Side-chain swaps in a nanobody against an Erysipelotrichaceae protein

The starting design is a nanobody modelled against a helix and neighbouring loops of its target, an Erysipelotrichaceae bacterium protein annotated as molybdopterin. Everything said here about structures and binding comes from computation, not measurement.

Target: MNKQVICIVCPKGCKVTVSKQDGVYTTTGNACIRGNVYGIQEATEPKRVLTTTVKINGASIPRCPVVSSAPILKDDLFKVISLLEAVELTAPVHINQVICANVLGSGIDMIAAKTMEKKHDL

Starting nanobody: EVQLVESGGGVVQPGGSLRLSCVASRIKIKKMLLAWYRQTPGNQRDWLATIVSDKPAFYADSVKGRFTVSRDNAKNTVYLQMNSLRPEDTALYYCRDEIRNYWGQGTLVTVSS

Co-folded model of the target and the binder:
């Protein structure tokens, strides 16, 4: 019904109240239209960049850091983490290499955040 | 290399059911992240569902409640059970290994009276 979010768009840090009336979202407490847009997005479809690791074989360390190519719906983060538990890479892996494409049909990829060399190349 | 072969497509009346199969070779399906997609002419392939190891599958909203993914590890096969089929479900259906980016050949489903 009513949600309060703190707008982070500018240094004011407005406490924005987001409410829904007759199918229409409105805000109060925002000093500008940017607080209105931010507040509605956070109250309805919050998104976050996902960073985590996946298993990798043949590298000097057994985990490869990965990042989402764009912010993922907050409600989908746990689901994507669950998908990534099944992933097992083999070195080498190159930075920005697509690890898992189009996660949950989102159009968002999980990509390698770091190049991972074969450990035999020490 | 992974090979994926879909089967079970055909012609069915609206409201009917079909079960598609995806048989994998060379790698066990419990080590794969398998997904079902479909494609209509002139459109991109649409994601339908992903089966995750020993966890519940994830579904696109458009098929949730009508389609169910399951697997048989002994037969190295993933299934897509499609119920309450509609004419708009007419498409070429694919399974895909999401990690290795391998696609099957597709199996055609036609929903028409």
């Amino acid at each position: 019904m009513n949600k309060q979010v703190i707008c982070i768009v500018c240094p004011k840090g407005c406490k924005v109240t987001v409410s829904k009336q007759d199918g229409v979202y409105t805000t109060t407490g925002n000093a500008c239209i940017r607080g209105n847009v931010y507040g509605i997005q956070e109250a309805t479809e919050p998104k976050r960049v996902l960073t985590t690791t996946v298993k990798i074989n043949g590298a000097s360390i057994p985990r490869c850091p990965v990042v989402s190519s764009a912010p993922i719906l907050k409600d989908d983060l746990f689901k994507v983490i669950s998908l990534l538990e099944a992933v097992e890479l083999t070195a080498p892996v190159h930075i920005n290499q697509v690890i898992c494409a189009n996660v949950l049909g989102s159009g968002i990829d999980m990509i390698a955040a770091k190049t991972m060399e074969k450990k035999h190349d020490l | 290399e992974v090979q994926l072969v879909e089967s079970g497509g055909g012609v069915v009346q609206p409201g009917g059911s079909l079960r598609l199969s995806c048989v994998a070779s060379r790698i066990k399906i419990k080590k794969m992240l398998l997904a079902w997609y479909r494609q209509t002419p002139g459109n991109q392939r649409d994601w339908l569902a992903t089966i995750v190891s020993d966890k519940p599958a994830f579904y696109a909203d458009s098929v949730k409640g009508r389609f169910t993914v399951s697997r048989d590890n002994a037969k190295n096969t993933v299934y897509l059970q499609m119920n309450s089929l509609r004419p708009e479900d007419t498409a070429l259906y694919y399974c895909r290994d999401e990690i290795r980016n391998y696609w099957g050949q597709g199996t055609l489903v036609t929903v028409s009276s």

Numbering runs sequentially along each chain, without an antibody scheme. The binder's Leu33 (CDR1) and Thr50, Val52 and Phe58 (CDR2) gather around Leu83 on the target helix. Phe58 also meets target Lys79 and Leu104, while binder Lys55 (CDR2) forms a salt bridge with target Glu85. In the target's loops, Leu104 and Gly105 lie against framework Trp47, and Val87 against the binder's Ile99 (CDR3). Every swap is in the binder, and each step builds on the running best.

1. Problem: Do p.Lys55His and p.Phe58Asp together bring about stronger binding than the starting design's? Solution: No, predicted binding weakens sharply, and the variant cannot be placed reliably. Histidine is a poor substitute in the salt bridge to target Glu85, and aspartate brings charge to where a ring met Leu83 and Leu104. Either could be responsible.

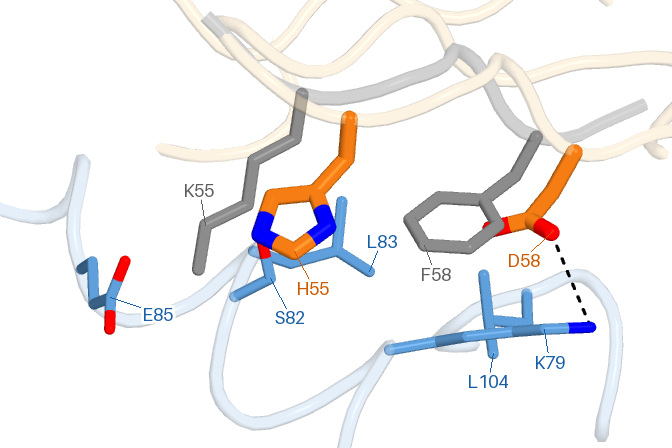
Binder p.Lys55His and p.Phe58Asp near target Lys79, Leu83, Glu85 and Leu104, with old side chains gray, new ones orange and target residues blue. In every panel, a dashed line is a polar contact in that particular model; the text goes by what most predictions agree on, which may be fewer bonds.

2. Problem: Should p.Lys55Tyr go into the affinity-maturation round? Solution: No; it is predicted to undermine binding. No dependable pose emerges, but tyrosine lacks the positive charge that paired with target Glu85, a likely reason.

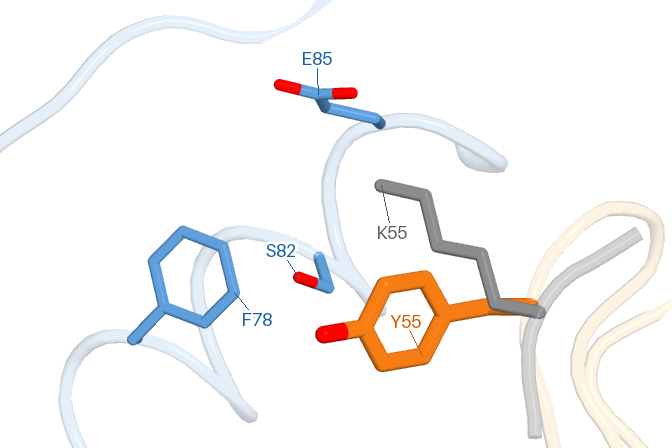
Binder p.Lys55Tyr with target Phe78, Ser82 and Glu85.

3. Problem: Is p.Lys55Asp an upgrade? Solution: No, a predicted downgrade. The binding mode becomes uncertain. An acid facing target Glu85 would turn attraction into repulsion.

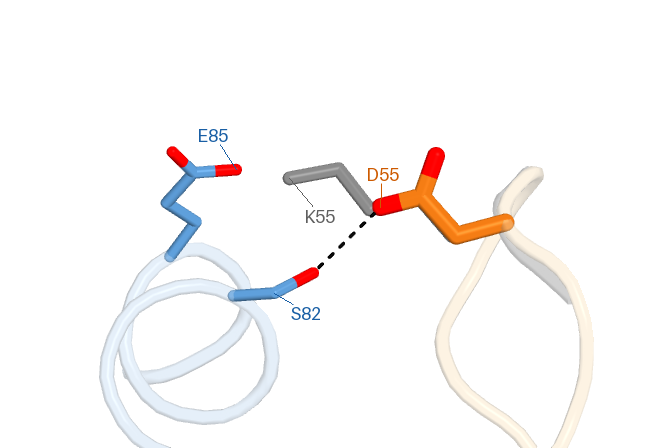
Binder p.Lys55Asp with target Ser82 and Glu85.

4. Problem: How do p.Leu33Phe and p.Thr50Arg change affinity for the target? Solution: They probably lower it greatly, and the model finds no convincing placement. Both original residues touch target Leu83. Two larger side chains, one charged, may crowd it, though their effects cannot be separated.

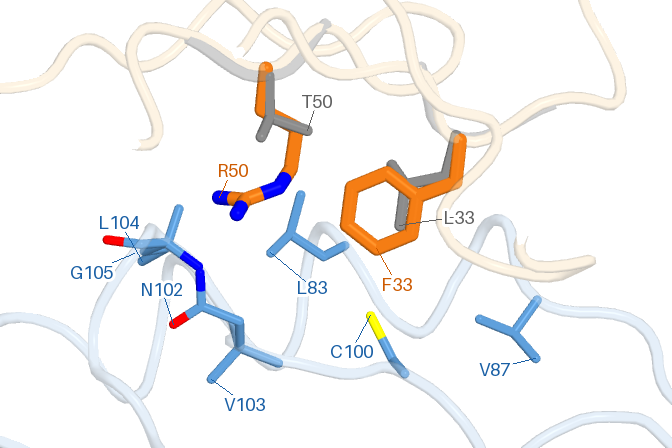
Binder p.Leu33Phe and p.Thr50Arg, laid onto the earlier pose, near target Leu83, Val87 and Leu104.

5. Problem: Do p.Lys55Leu and p.Arg96Asp bind more strongly than the running best? Solution: No, computed binding weakens, leaving the pose in doubt. Leucine cannot form the salt bridge to target Glu85, and aspartate reverses the charge of a CDR3 residue that grazed target Ala101. The lost bridge fits steps 2 and 3, but both swaps may contribute.

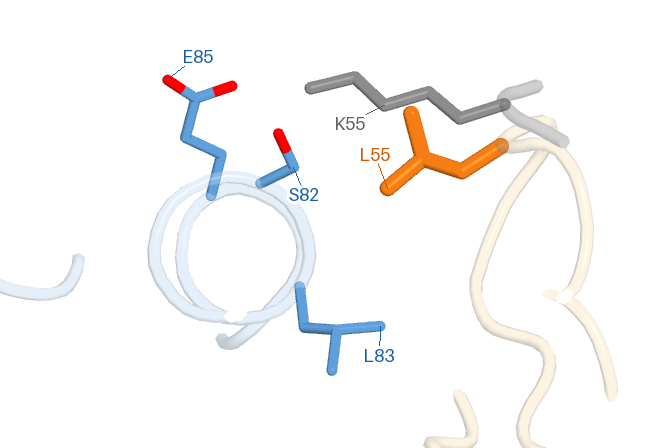
Binder p.Lys55Leu with target Ser82, Leu83 and Glu85.

6. Problem: Should p.Leu33Glu go into the affinity-maturation round? Solution: No; it is expected to hurt binding. The variant has no trustworthy pose. Leucine rested against target Leu83, and a carboxylate there would presumably shed water without gaining a polar partner.

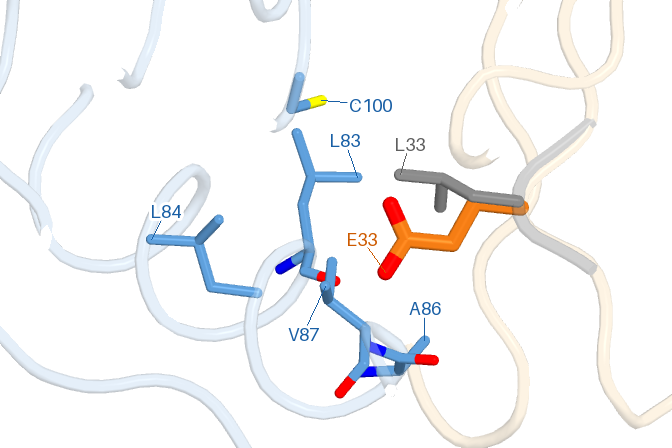
Binder p.Leu33Glu, laid onto the earlier pose, near target Leu83, Ala86 and Val87.

7. Problem: Is the pair p.Arg96Pro and p.Ile99Val an upgrade? Solution: Yes, a predicted upgrade, and both swaps enter the running best. The smaller Val99 keeps the nonpolar contact with target Val87, while Pro96 gives up arginine's faint touch on Ala101. Elsewhere, binder Lys55 gains a hydrogen bond to target Ser82. That bond may help, but neither swap can be credited alone.

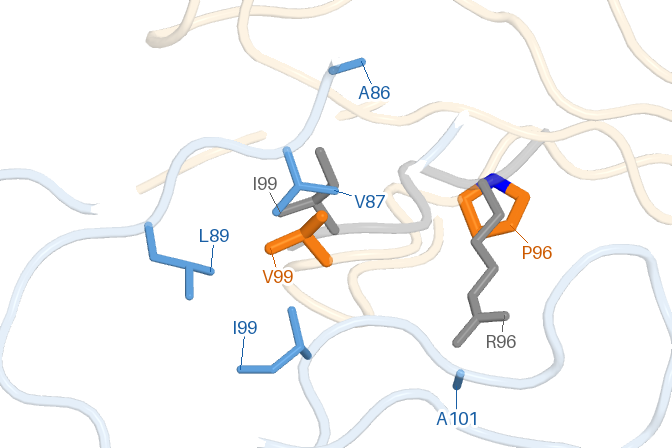
Binder p.Arg96Pro and p.Ile99Val near target Ala86, Val87 and Ala101.

8. Problem: How does p.Lys55Asn change affinity for the target? Solution: It probably lowers it. Asparagine keeps the hydrogen bond to target Ser82 but loses the salt bridge to Glu85. This is the clearest sign that lysine's charge matters and that polarity alone falls short.

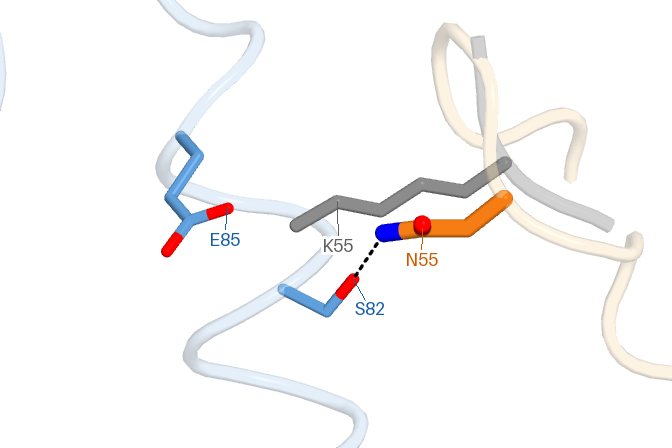
Binder p.Lys55Asn with target Ser82 and Glu85.

9. Problem: Does p.Phe58Glu bring about stronger binding than that of the running best? Solution: No, modelled binding weakens drastically, with no settled pose. Glutamate might seem a partner for target Lys79, but the ring also covered Leu83 and Leu104. Losing that broad nonpolar surface apparently outweighs any charge pairing.

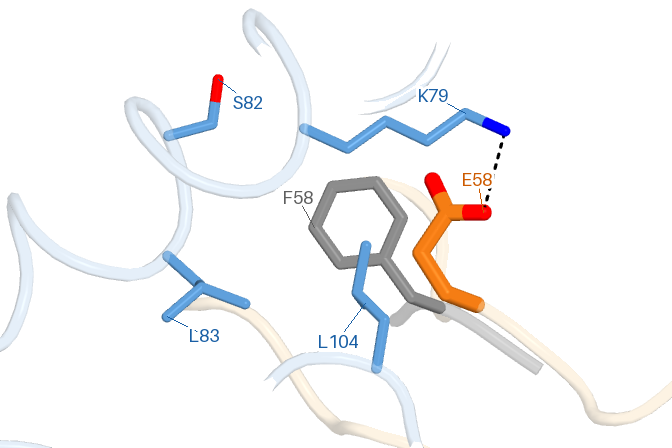
Binder p.Phe58Glu with target Lys79, Ser82, Leu83 and Leu104.

10. Problem: Should p.Leu33Ala and p.Lys55Asp go into the affinity-maturation round together? Solution: No; the pair is predicted to undermine binding severely, and its placement is unclear. Alanine trims the side chain against target Leu83, while aspartate replaces the lysine that engaged Ser82 and Glu85. Asp55 already fared poorly in step 3, so alanine's share is unknown.

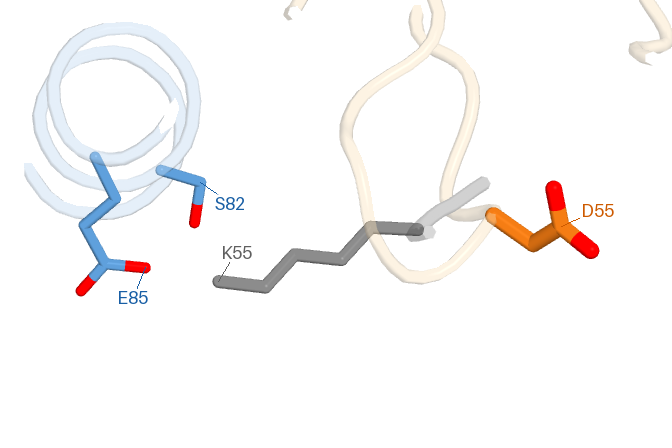
Binder p.Lys55Asp with target Ser82 and Glu85.

11. Problem: Is p.Glu98Asp an upgrade? Solution: No, a computed downgrade. Glu98 in CDR3 brushes the target loop from Ile99 to Asn102, and the shorter aspartate no longer reaches Asn102. Length may matter, although such faint contacts hardly explain the loss.

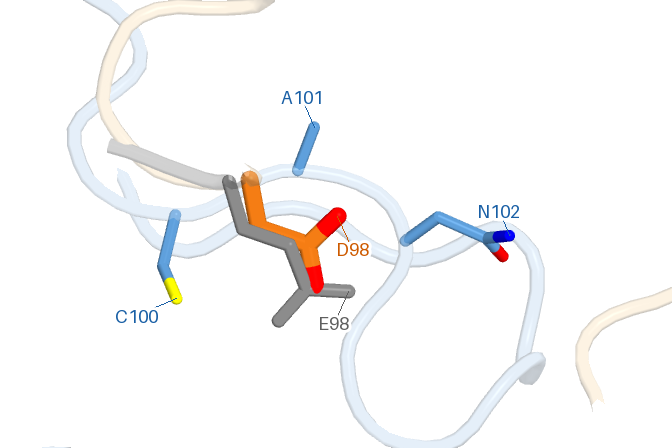
Binder p.Glu98Asp with target Cys100, Ala101 and Asn102.

12. Problem: How does p.Phe58Tyr change affinity for the target? Solution: It probably leaves it about unchanged. Tyrosine lies against the same target residues, Lys79, Leu83 and Leu104. The ring seems to do the work, with no evident gain from the hydroxyl, and the running best keeps Phe58.

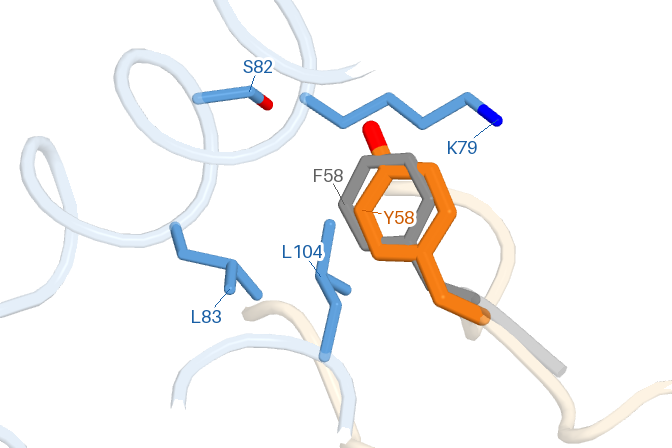
Binder p.Phe58Tyr with target Lys79, Ser82, Leu83 and Leu104.

13. Problem: Does p.Val52Phe bring about stronger binding than that of the running best? Solution: No, predicted binding falls steeply, and no credible pose remains. Valine fits against target Leu83. Phenylalanine is also hydrophobic, so its bulk beside the helix is the likely trouble.

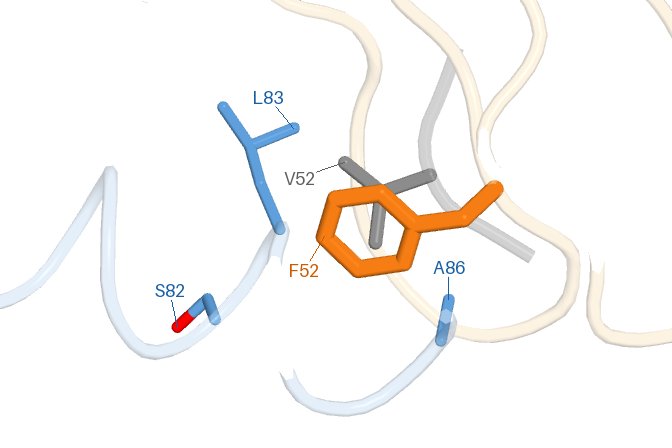
Binder p.Val52Phe with target Ser82, Leu83 and Ala86.

14. Problem: Should p.Leu33Tyr go into the affinity-maturation round? Solution: No; it is predicted to weaken binding. Tyrosine retains the contact with target Leu83 and reaches Cys100 as well, so the contacts alone do not explain the result. A large ring with a polar tip may sit awkwardly here.

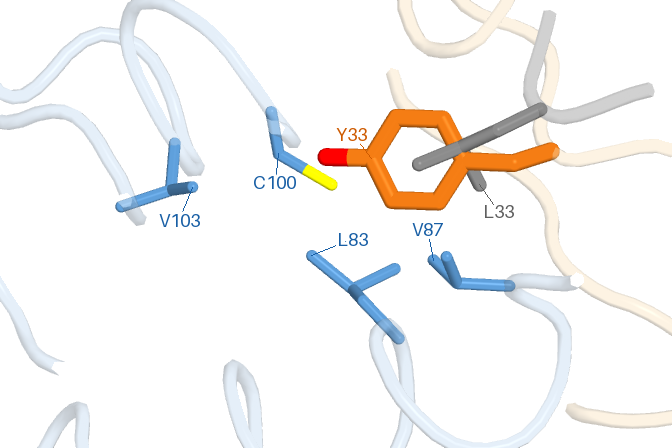
Binder p.Leu33Tyr with target Leu83, Val87, Cys100 and Val103.

15. Problem: Is the CDR1 pair p.Met32Ser and p.Leu33Ala an upgrade? Solution: Yes, a predicted upgrade, and both join the running best. Met32 had no steady target contact, whereas Ser32 skims target Ala86; Ala33 only lightly meets Leu83 and Ala86. The pose shifts. Framework Tyr37 now rests on target Gly105 and hydrogen-bonds to its backbone instead of to Asn102, and binder Val52 gains target Ser82. Binder Trp47 loses Gly105, and Lys55 loses its bond to Ser82. Smaller side chains may let the nanobody settle differently, though neither swap is isolated. Alanine's presence here suggests that step 10 depended on its companion swap.

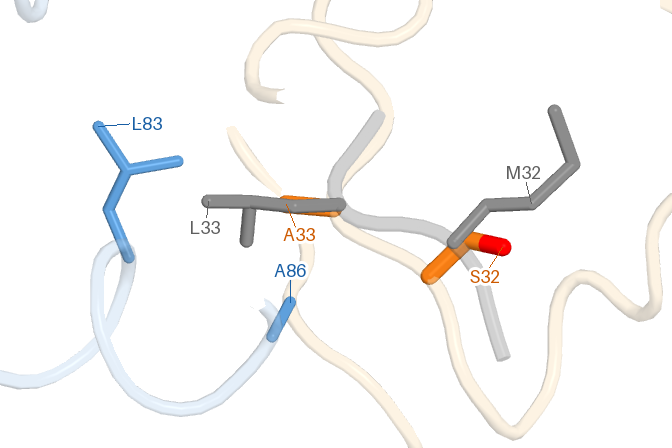
Binder p.Met32Ser and p.Leu33Ala near target Leu83 and Ala86, with the old binder laid onto the new pose.

16. Problem: How do p.Phe58Ile and p.Tyr59Glu change affinity for the target? Solution: They probably lower it a great deal, and the pose becomes unreliable. Phe58 now lies against target Lys79 and Leu104, and its CDR2 neighbour Tyr59 grazes Lys79. Branched isoleucine may not replace a flat ring, but the added acid could also be at fault.

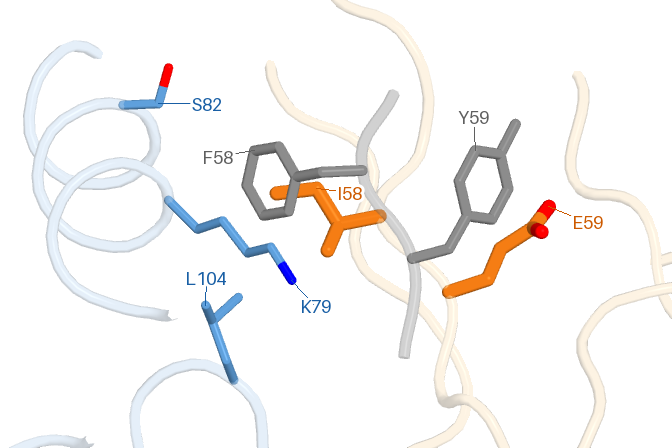
Binder p.Phe58Ile and p.Tyr59Glu with target Lys79, Ser82 and Leu104.

17. Problem: Does p.Phe58Gln bring about stronger binding than that of the running best? Solution: No, expected binding drops sharply, with no secure placement. Glutamine is neutral, so unwanted charge cannot explain every loss at this position. The common thread appears to be removal of the ring that meets target Lys79 and Leu104.

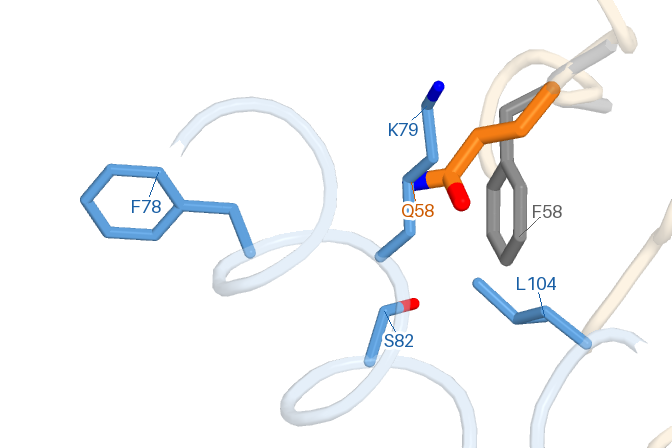
Binder p.Phe58Gln, laid onto the earlier pose, near target Lys79, Ser82 and Leu104.

18. Problem: Should p.Pro96Arg go into the affinity-maturation round? Solution: Yes; it is predicted to boost binding and is kept. Proline made no lasting target contact, while arginine hydrogen-bonds to the backbone of target Ala101 and Asn102. Binder Ala33, Tyr37 and Trp47 gain packing with target Leu83, Leu104 and Lys79, respectively; Phe58 loses Leu104 and Glu98 loses Leu83. This same arginine only grazed Ala101 at the start, so the shifted pose has plausibly brought the loop within reach.

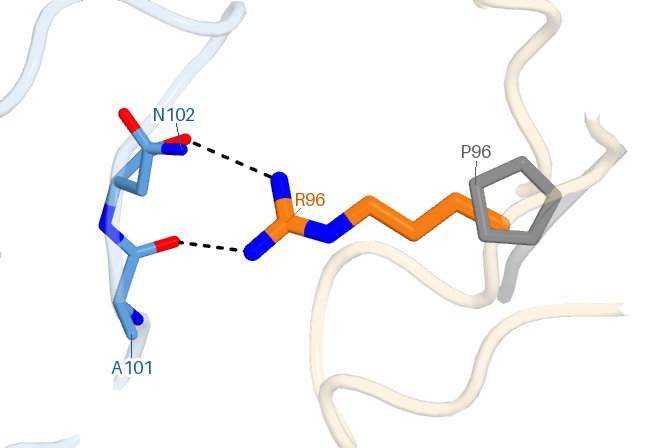
Binder p.Pro96Arg with target Ala101 and Asn102.

The design from step 18 is the best overall. It differs from the start by p.Met32Ser, p.Leu33Ala and p.Ile99Val, and is predicted to bind far better, with a confidently modelled interface.

Final nanobody: EVQLVESGGGVVQPGGSLRLSCVASRIKIKKSALAWYRQTPGNQRDWLATIVSDKPAFYADSVKGRFTVSRDNAKNTVYLQMNSLRPEDTALYYCRDEVRNYWGQGTLVTVSS

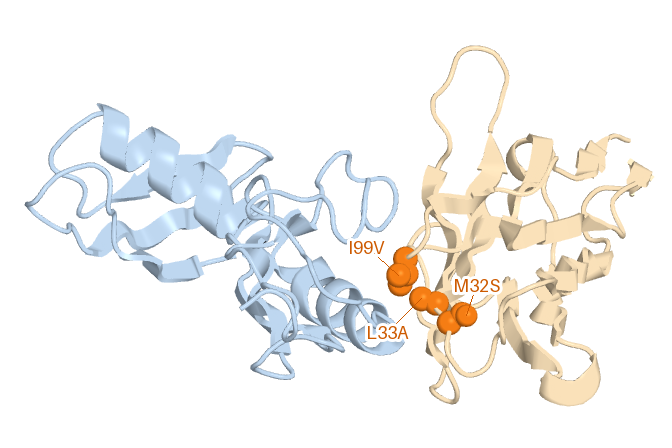
The final complex, with the target pale blue, the binder pale orange and side chains that differ from the start as orange spheres.

Along the target helix, the predictions favor lysine at binder position 55, paired with Glu85, and an aromatic ring at 58, finally seated against Lys79 and Ser82. Phenylalanine and tyrosine performed alike where compared. Around target Leu83 they favor compact nonpolar residues: Val52, and Ala33 accompanied by Ser32.

At the target's loops, they favor binder Arg96 donating hydrogen bonds to the Ala101 and Asn102 backbone, glutamate over aspartate at 98, and a modest hydrophobe such as Val99 against target Val87, Cys100 and nearby Ala86. Framework Tyr37 and Trp47, never varied, cover target Leu104; Tyr37 also bonds to the Gly105 backbone, and Trp47 meets Lys79.

The predictions argue against removing the positive charge at 55 or the ring at 58, placing an acid at 33, and adding bulky rings at 33 or 52. They also suggest retesting a discarded residue once the pose has moved.